The target was a TonB family C-terminal domain-containing protein from Flavobacteriaceae: MKYIYLLTLLFLSANSFSQEEKEVKKAIIKSNDSLNGKEIDVPFSIIEDIPIAPGCESVEKNKRMECFNAYMTEHIQKHFKYPKAAAKKNIQGKVLVTFIINKDGFVEQIETNGGHELLRQEAYRIIDNLPQFRPGLLRGKPVKVQYGLPITFRLR

The starting design was a 70-residue minibinder: NEEELEFLFIWIFKEGDYFVIKLYYVEINKKGEYKDEKEIVEVDVEEEEVEEKAEELAEEFEEEIEEEEQ

The two are predicted to dock like this:
């Protein structure tokens, strides 16, 4: 038996999801504490099969995580633009982005926490440009997968 | 000045009676370069504790990377 975990809150129901988030350790992000020197809680999901990124459909099951990571890295690299206003003011910091890949493979419910608003807007934009995935599976059935991605903006 | 993004992928797999936590660290700058580091960690913890353990390991991993960059 092989379980694959993504960083997210555990969600079992599709449409009641936003209303029932309280029963699912909804404290997905304790961001109000994390950005001022407190640790950031990163949500996780336990899934059997991870969502499949475009171009990873024919990859062997044991290589799908690497393909997903490569896709996400290339996506972020391609879309990343350090906000000019932030760069001019030496604004840096860590943003926690959370989002859901739903049962149809679409990204939804993108939230950003922490950092300066300019950084949160860019992090949001990067994730909002993600295409449709094949959905994650648990016991052969499509499930929502919540992903938590801490992104650090630096000027060196 | 170099504009940079850093982010971390955290994966948790169940292998029989153990959880394996894999961490992938990436840096991206304007030139498109990145570092991709892979760490495989096997942990013997209860399912309810695995998320907390993964967070702990992720923090330790990020600290190790910062030390190596100096």
């Amino acid at each position: 038996m092989k379980y694959i975990y993504l960083l997210t809150l555990l969600f079992l129901s599709a449409n009641s999801f936003s209303q029932e988030e309280k029963e699912v350790k909804k404290a997905i992000i304790k961001s109000n504490d994390s950005l001022n020197g407190k640790e950031i809680d990163v949500p996780f999901s336990i899934i059997e099969d991870i969502p499949i990124a475009p171009g990873c459909e024919s990859v062997e099951k044991n290589k799908r995580m690497e393909c997903f990571n490569a896709y996400m890295t290339e996506h972020i690299q391609k879309h990343f633009k350090y906000p000019k206003a932030a760069a001019k003011k030496n604004i840096q910091g860590k943003v926690l982005v959370t989002f859901i890949i739903n049962k149809d493979g679409f990204v939804e419910q993108i939230e950003t926490n922490g950092g300066h608003e300019l950084l949160r807007q860019e992090a949001y934009r990067i994730i909002d440009n993600l295409p449709q995935f094949r959905p994650g599976l648990l016991r052969g059935k499509p499930v929502k997968v919540q992903y938590g991605l801490p992104i650090t903006f630096r000027l060196r | 000045n170099e504009e940079e993004l850093e982010f971390l992928f955290i994966w948790i797999f169940k292998e029989g009676d153990y959880f394996v936590i894999k961490l992938y660290y990436v840096e991206i700058n304007k030139k498109g370069e990145y570092k991709d580091e892979k760490e495989i960690v096997e942990v013997d913890v209860e399912e309810e504790e695995v998320e907390e353990k993964a967070e702990e390991l992720a923090e330790e991993f990020e600290e190790e990377i910062e030390e190596e960059e100096q």

The site lay along a target strand and the helix beside it. The binder's first strand paired through its backbone with target Thr152 and Arg154, and set Leu5, Phe7, Phe9 and Trp11 against a largely hydrophobic surface that included target Met65, Met72, Ile76, Phe80, Tyr147 and Ile151. Binder glutamates formed salt bridges with target Lys94, Arg154 and Arg156. All structures and binding effects described here were predicted computationally, not measured at the bench.

Each candidate was compared with the reference, the best design up to that point. The first changed binder phenylalanine 7 to leucine, removing a ring that touched target Thr73, Ile76, Leu149 and Ile151. The swap was expected to enhance affinity greatly, and this candidate became the reference. Leucine kept all those partners except Leu149, while the binder shifted and its Asn29 gained a backbone hydrogen bond to target Gln77. A smaller side chain may have let the strand settle better.

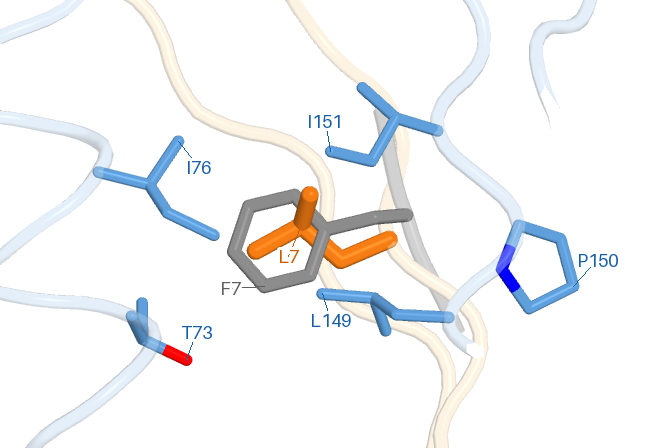
Binder phenylalanine 7 (gray) to leucine (orange), with target Thr73, Ile76, Leu149 and Ile151 in blue. Throughout, dashed lines are the polar contacts of just the one model drawn; a bond that most other predictions lack is treated as absent in the text.

Also on the first strand, binder isoleucine 10, which only grazed target Tyr147, went to tyrosine. Affinity was expected to fall. Tyrosine reached target Ile29 and Phe44 and made a backbone hydrogen bond to Tyr147, but binder Phe9 lost Tyr147 and binder Trp11 lost Phe44. Disturbing these neighbors perhaps outweighed the gains.

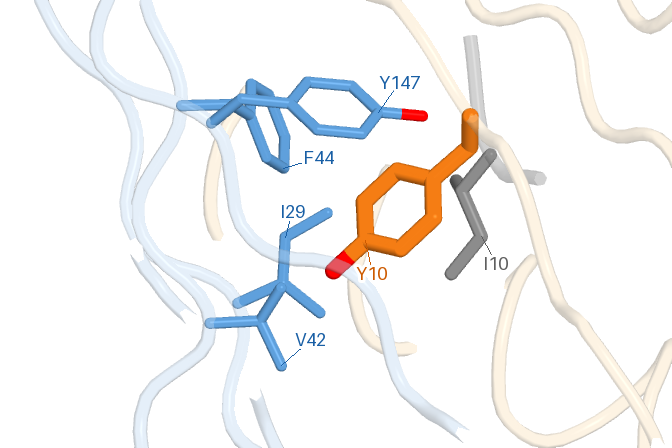
Binder isoleucine 10 to tyrosine, with target Ile29, Val42, Phe44 and Tyr147.

Swapping binder glutamate 2 to lysine altered a loop residue whose backbone paired with that of target Arg156. This was expected to reduce affinity. The hydrogen bond survived, so the cost may have come from placing a positive charge near the arginine.

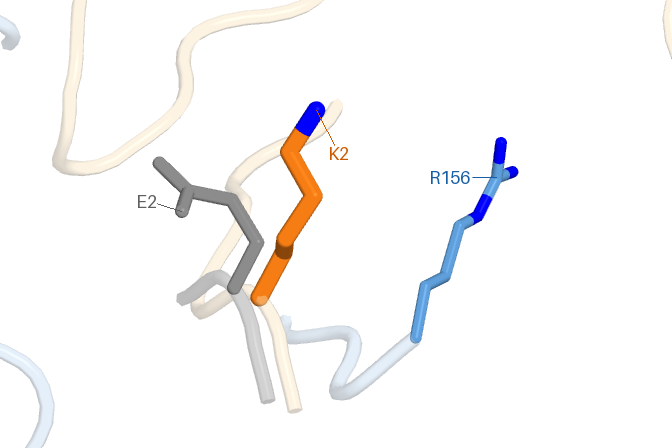
Binder glutamate 2 to lysine, beside target Arg156.

On the binder's helix, glutamate 63 to leucine replaced a residue with no lasting target contact. A large reduction in affinity was predicted. Leucine found no partner either, and binder Trp11 parted from target Phe44, but the contacts hardly explained so large a loss.

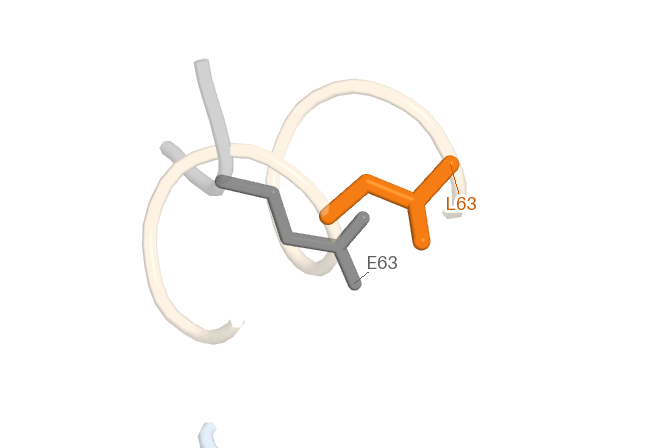
Binder glutamate 63 to leucine, with the old binder overlaid on the new pose and no target residue near enough to draw.

Another candidate changed binder leucine 5 to isoleucine, where the first strand rested on target Phe80, Ile151 and Phe153. It was expected to reduce affinity. Isoleucine kept those contacts and added target Ile76, yet binder Asn29 and Lys30 lost their holds on target Gln77 and Phe80. Branching close to the backbone may have displaced that neighboring segment.

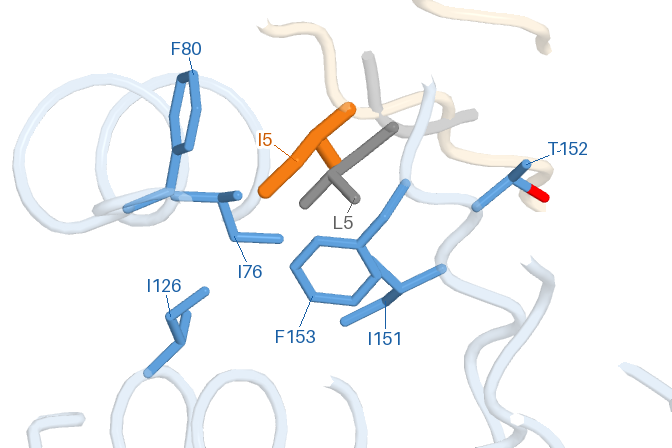
Binder leucine 5 to isoleucine, among target Ile76, Phe80, Ile151 and Phe153.

Binder isoleucine 10 to methionine revisited the strand position that brushed target Tyr147. Expected affinity dropped sharply. The binder could not be placed reliably, leaving no contacts to interpret; flexible methionine may have supported the strand less well than isoleucine.

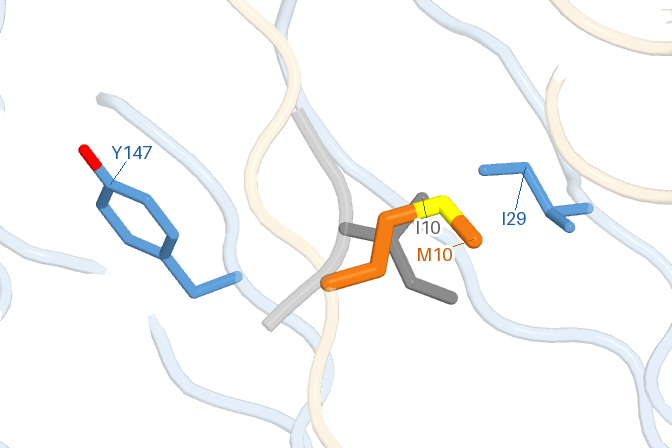
Binder isoleucine 10 to methionine, with target Ile29 and Tyr147.

Binder glutamate 56, a helix residue without a regular target partner, was changed to phenylalanine. The swap was expected to reduce affinity substantially. The ring made no stable contact, and binder Trp11 lost target Phe44 as the pose moved. The cause remained unclear.

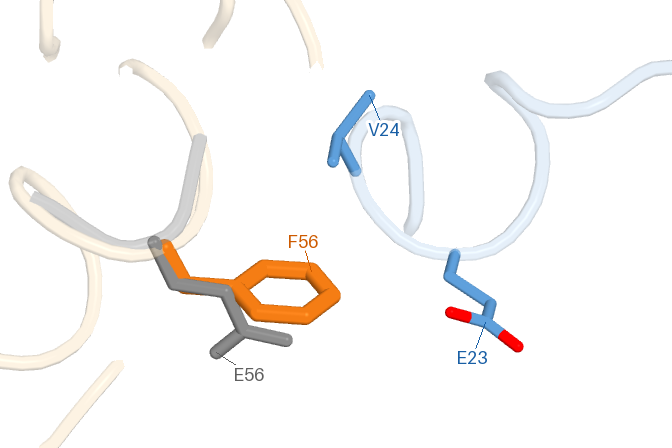
Binder glutamate 56 to phenylalanine near target Glu23 and Val24, with the old binder overlaid on the new pose.

In the binder's second strand, isoleucine 28 to threonine changed a side chain lying against target Ile76, Gln77 and Phe80. Predicted affinity was greatly reduced, and no dependable pose emerged. Smaller, polar threonine probably covered this mostly hydrophobic patch poorly.

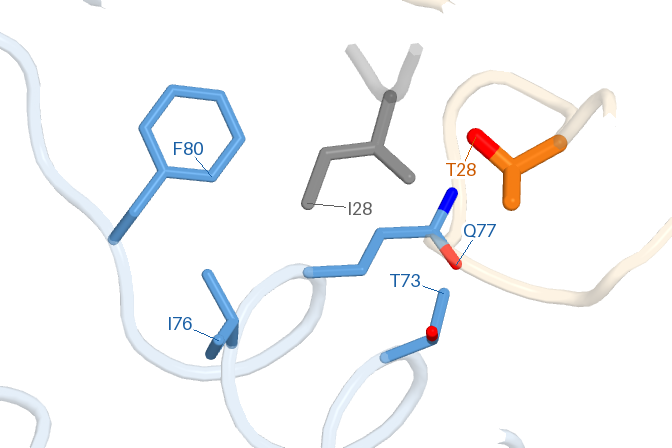
Binder isoleucine 28 to threonine, overlaid on the earlier pose, with target Ile76, Gln77 and Phe80.

Binder glutamate 3 to aspartate shortened a first-strand residue that leaned on target Tyr82 and Leu155. This was expected to reduce affinity severely, and the complex could not be modelled with confidence. Since the charge was unchanged, glutamate's longer reach or better fit to a strand likely mattered.

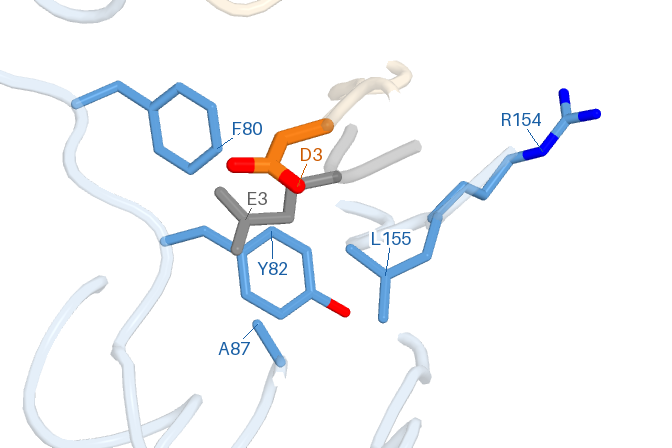
Binder glutamate 3 to aspartate, with target Tyr82, Arg154 and Leu155.

Binder glutamate 51 to phenylalanine altered a helix position that had no persistent target contact. A large enhancement in affinity was expected, and this candidate, carrying Leu7 as well, became the reference. The ring only skimmed target Ile46, while binder Lys30 gained a backbone hydrogen bond to target Gln77. The benefit may have come from the shifted pose, as the ring's own contact explained little.

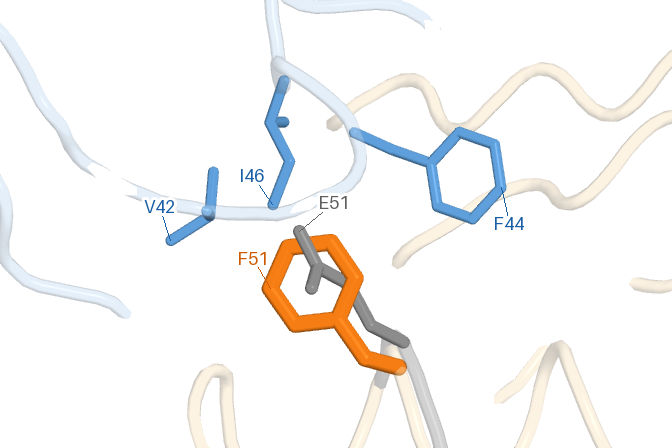
Binder glutamate 51 to phenylalanine near target Val42, Phe44 and Ile46, with the old binder overlaid on the new pose.

On the same helix, binder glutamate 47, hydrogen-bonded to target Ser31, went to tyrosine. The change was expected to reduce affinity markedly. Tyrosine gave up that bond for a glancing touch on target Ile29, and binder Ile10 lost the backbone hydrogen bond it made to target Tyr147 in the new reference. Light packing apparently could not replace those bonds.

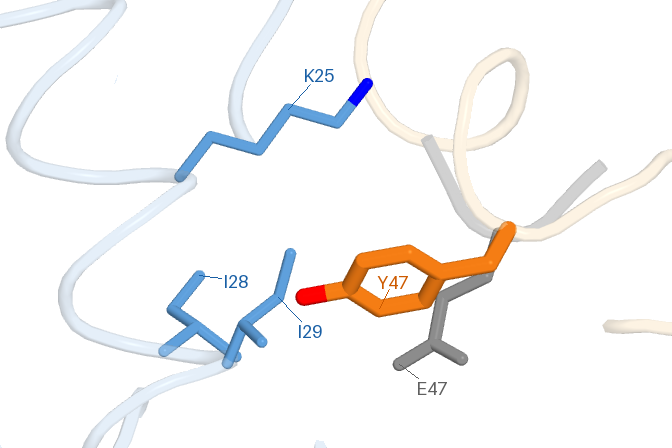
Binder glutamate 47 to tyrosine near target Lys25, Ile28 and Ile29, with the old binder overlaid on the new pose.

Binder phenylalanine 9 to methionine removed a first-strand ring seated among target Asn69, Met72, Tyr147 and Leu149. Much lower affinity was predicted. Methionine held Asn69 and Met72 but lost Tyr147 and Leu149, suggesting that the ring was needed to bridge the target's helix and strand.

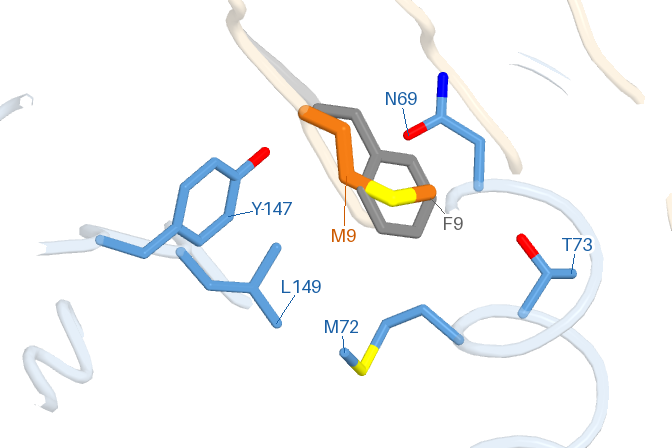
Binder phenylalanine 9 to methionine, among target Asn69, Met72, Tyr147 and Leu149.

Binder isoleucine 10 to proline changed the strand residue whose backbone bonded to target Tyr147. It was expected to reduce affinity greatly. Proline made only faint contact with target Tyr147, Gly148 and Pro150, and the bond disappeared. Its constrained backbone and missing amide hydrogen probably suited strand pairing poorly.

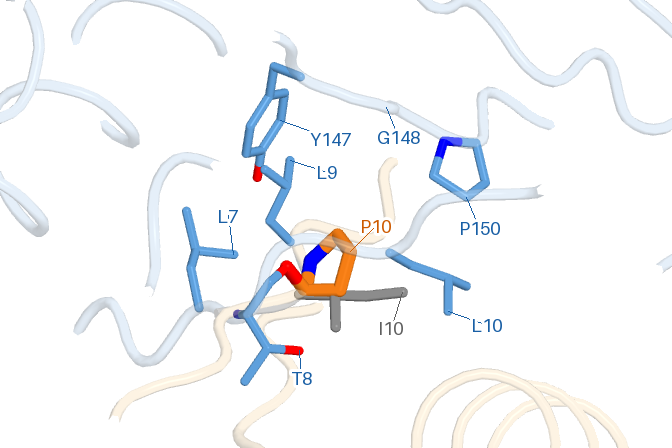
Binder isoleucine 10 to proline near target Tyr147, Gly148 and Pro150, with the old binder overlaid on the new pose.

Binder glutamate 52 to lysine reversed a charge on the helix, at a position with no settled target contact. The prediction was for reduced affinity. Lysine likewise found no partner, and binder Ile10 lost its bond to target Tyr147, pointing to an indirect effect.

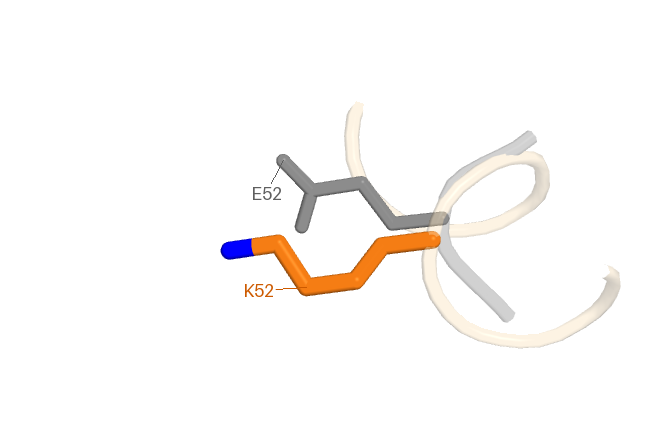
Binder glutamate 52 to lysine, with no target residue near enough to draw.

A helical turn away, binder glutamate 55 to lysine also replaced a residue lacking a steady target partner. Affinity was expected to decline. Lysine nevertheless lay against target Ile28 and formed a salt bridge with target Glu39, while binder Phe51 reached target Lys26 and Ala27. These added contacts left the loss unexplained.

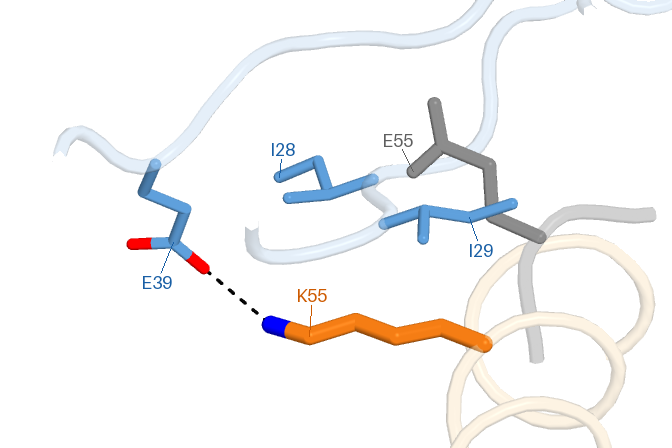
Binder glutamate 55 to lysine, with target Ile28, Ile29 and Glu39.

Binder aspartate 44 to glutamate lengthened a loop residue that did not consistently touch the target. The swap was expected to reduce affinity strongly. The pose moved without any evident change in contacts; aspartate may have helped shape the binder's own loop.

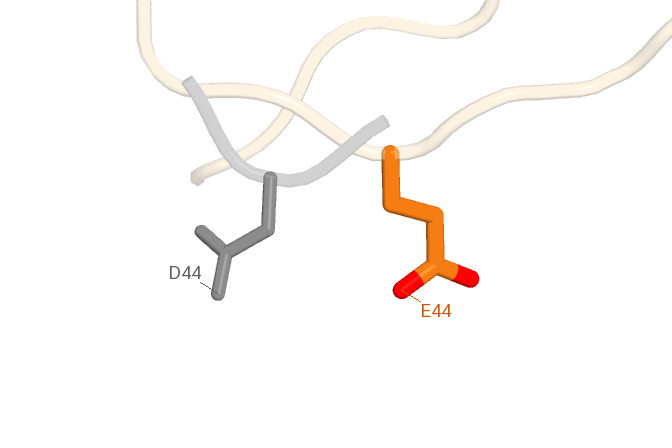
Binder aspartate 44 to glutamate, with the old binder overlaid on the new pose and no target residue near enough to draw.

In the binder's third strand, lysine 35 to threonine changed another residue without a stable target contact. Expected affinity went down. Threonine stayed unengaged, although binder Trp11 met target Ile47 and binder Ile12 and Lys14 paired with its backbone. Nothing in these contacts accounted for the decline.

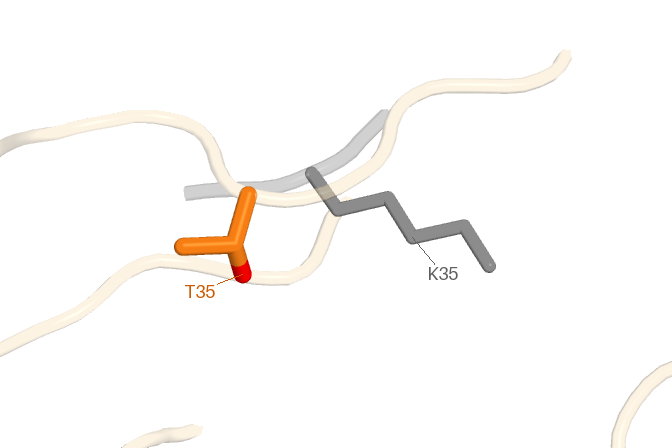
Binder lysine 35 to threonine, with the old binder overlaid on the new pose and no target residue near enough to draw.

Binder leucine 5 to valine trimmed the first-strand side chain touching target Phe80, Ile151 and Phe153. This was expected to reduce affinity. Valine kept those partners, but binder Ile10 lost its bond to target Tyr147. As with isoleucine at position 5, branching next to the backbone seemed to fit less well than leucine's shape.

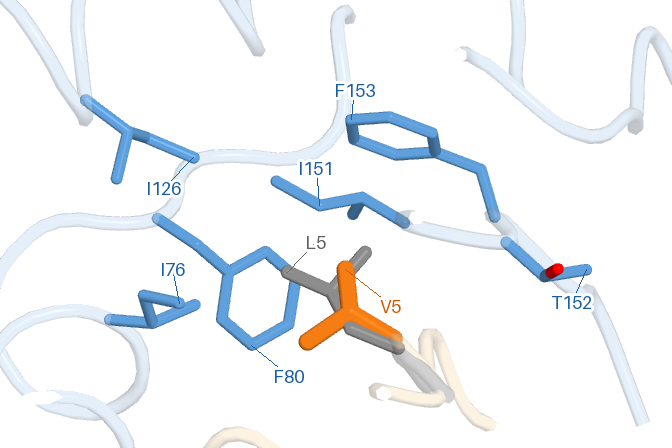
Binder leucine 5 to valine, among target Phe80, Ile151 and Phe153.

The best design combined phenylalanine 7 to leucine with glutamate 51 to phenylalanine, and was expected to have far higher affinity than the start: NEEELELLFIWIFKEGDYFVIKLYYVEINKKGEYKDEKEIVEVDVEEEEVFEKAEELAEEFEEEIEEEEQ

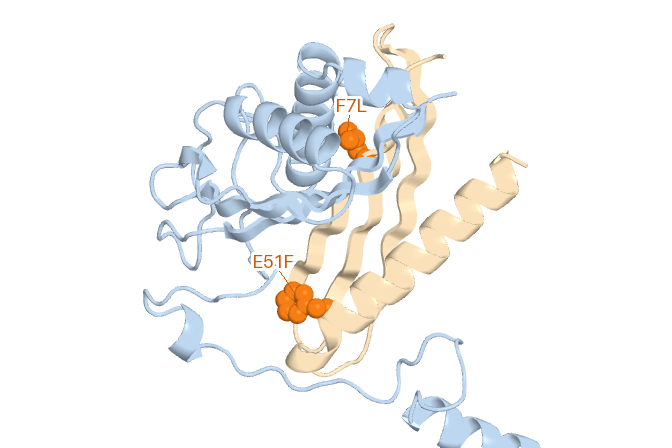
The final complex, with the target pale blue, the binder pale orange and the changed side chains, Leu7 and Phe51, as orange spheres.

Overall, the predictions favored a binder strand paired with the backbone of target Pro150, Thr152 and Arg154, carrying hydrophobic side chains of particular shapes. On the binder, leucine was preferred to isoleucine or valine at position 5, and to phenylalanine at 7. Position 9 favored an aromatic ring spanning the target's helix and strand, and position 10 favored isoleucine over tyrosine, methionine or proline. Binder Trp11, never varied, rested on target Ile50, Met65, Phe68 and Tyr147.

Around that core, the predictions favored the binder's hydrophobic Ile28, the full length of Glu3, hydrogen-bonding Glu47 and phenylalanine at 51. Binder Glu4, Glu6 and Glu69 supplied acidic partners for target Arg154 and Arg156, and binder Glu62 for target Lys94, though none was swapped. The changes to avoid in the binder included lysine at 2, 52 or 55, phenylalanine at 56 and leucine at 63. Even binder Asp44 and Lys35, which had no steady hold on the target, were replaced only at a cost in predicted affinity.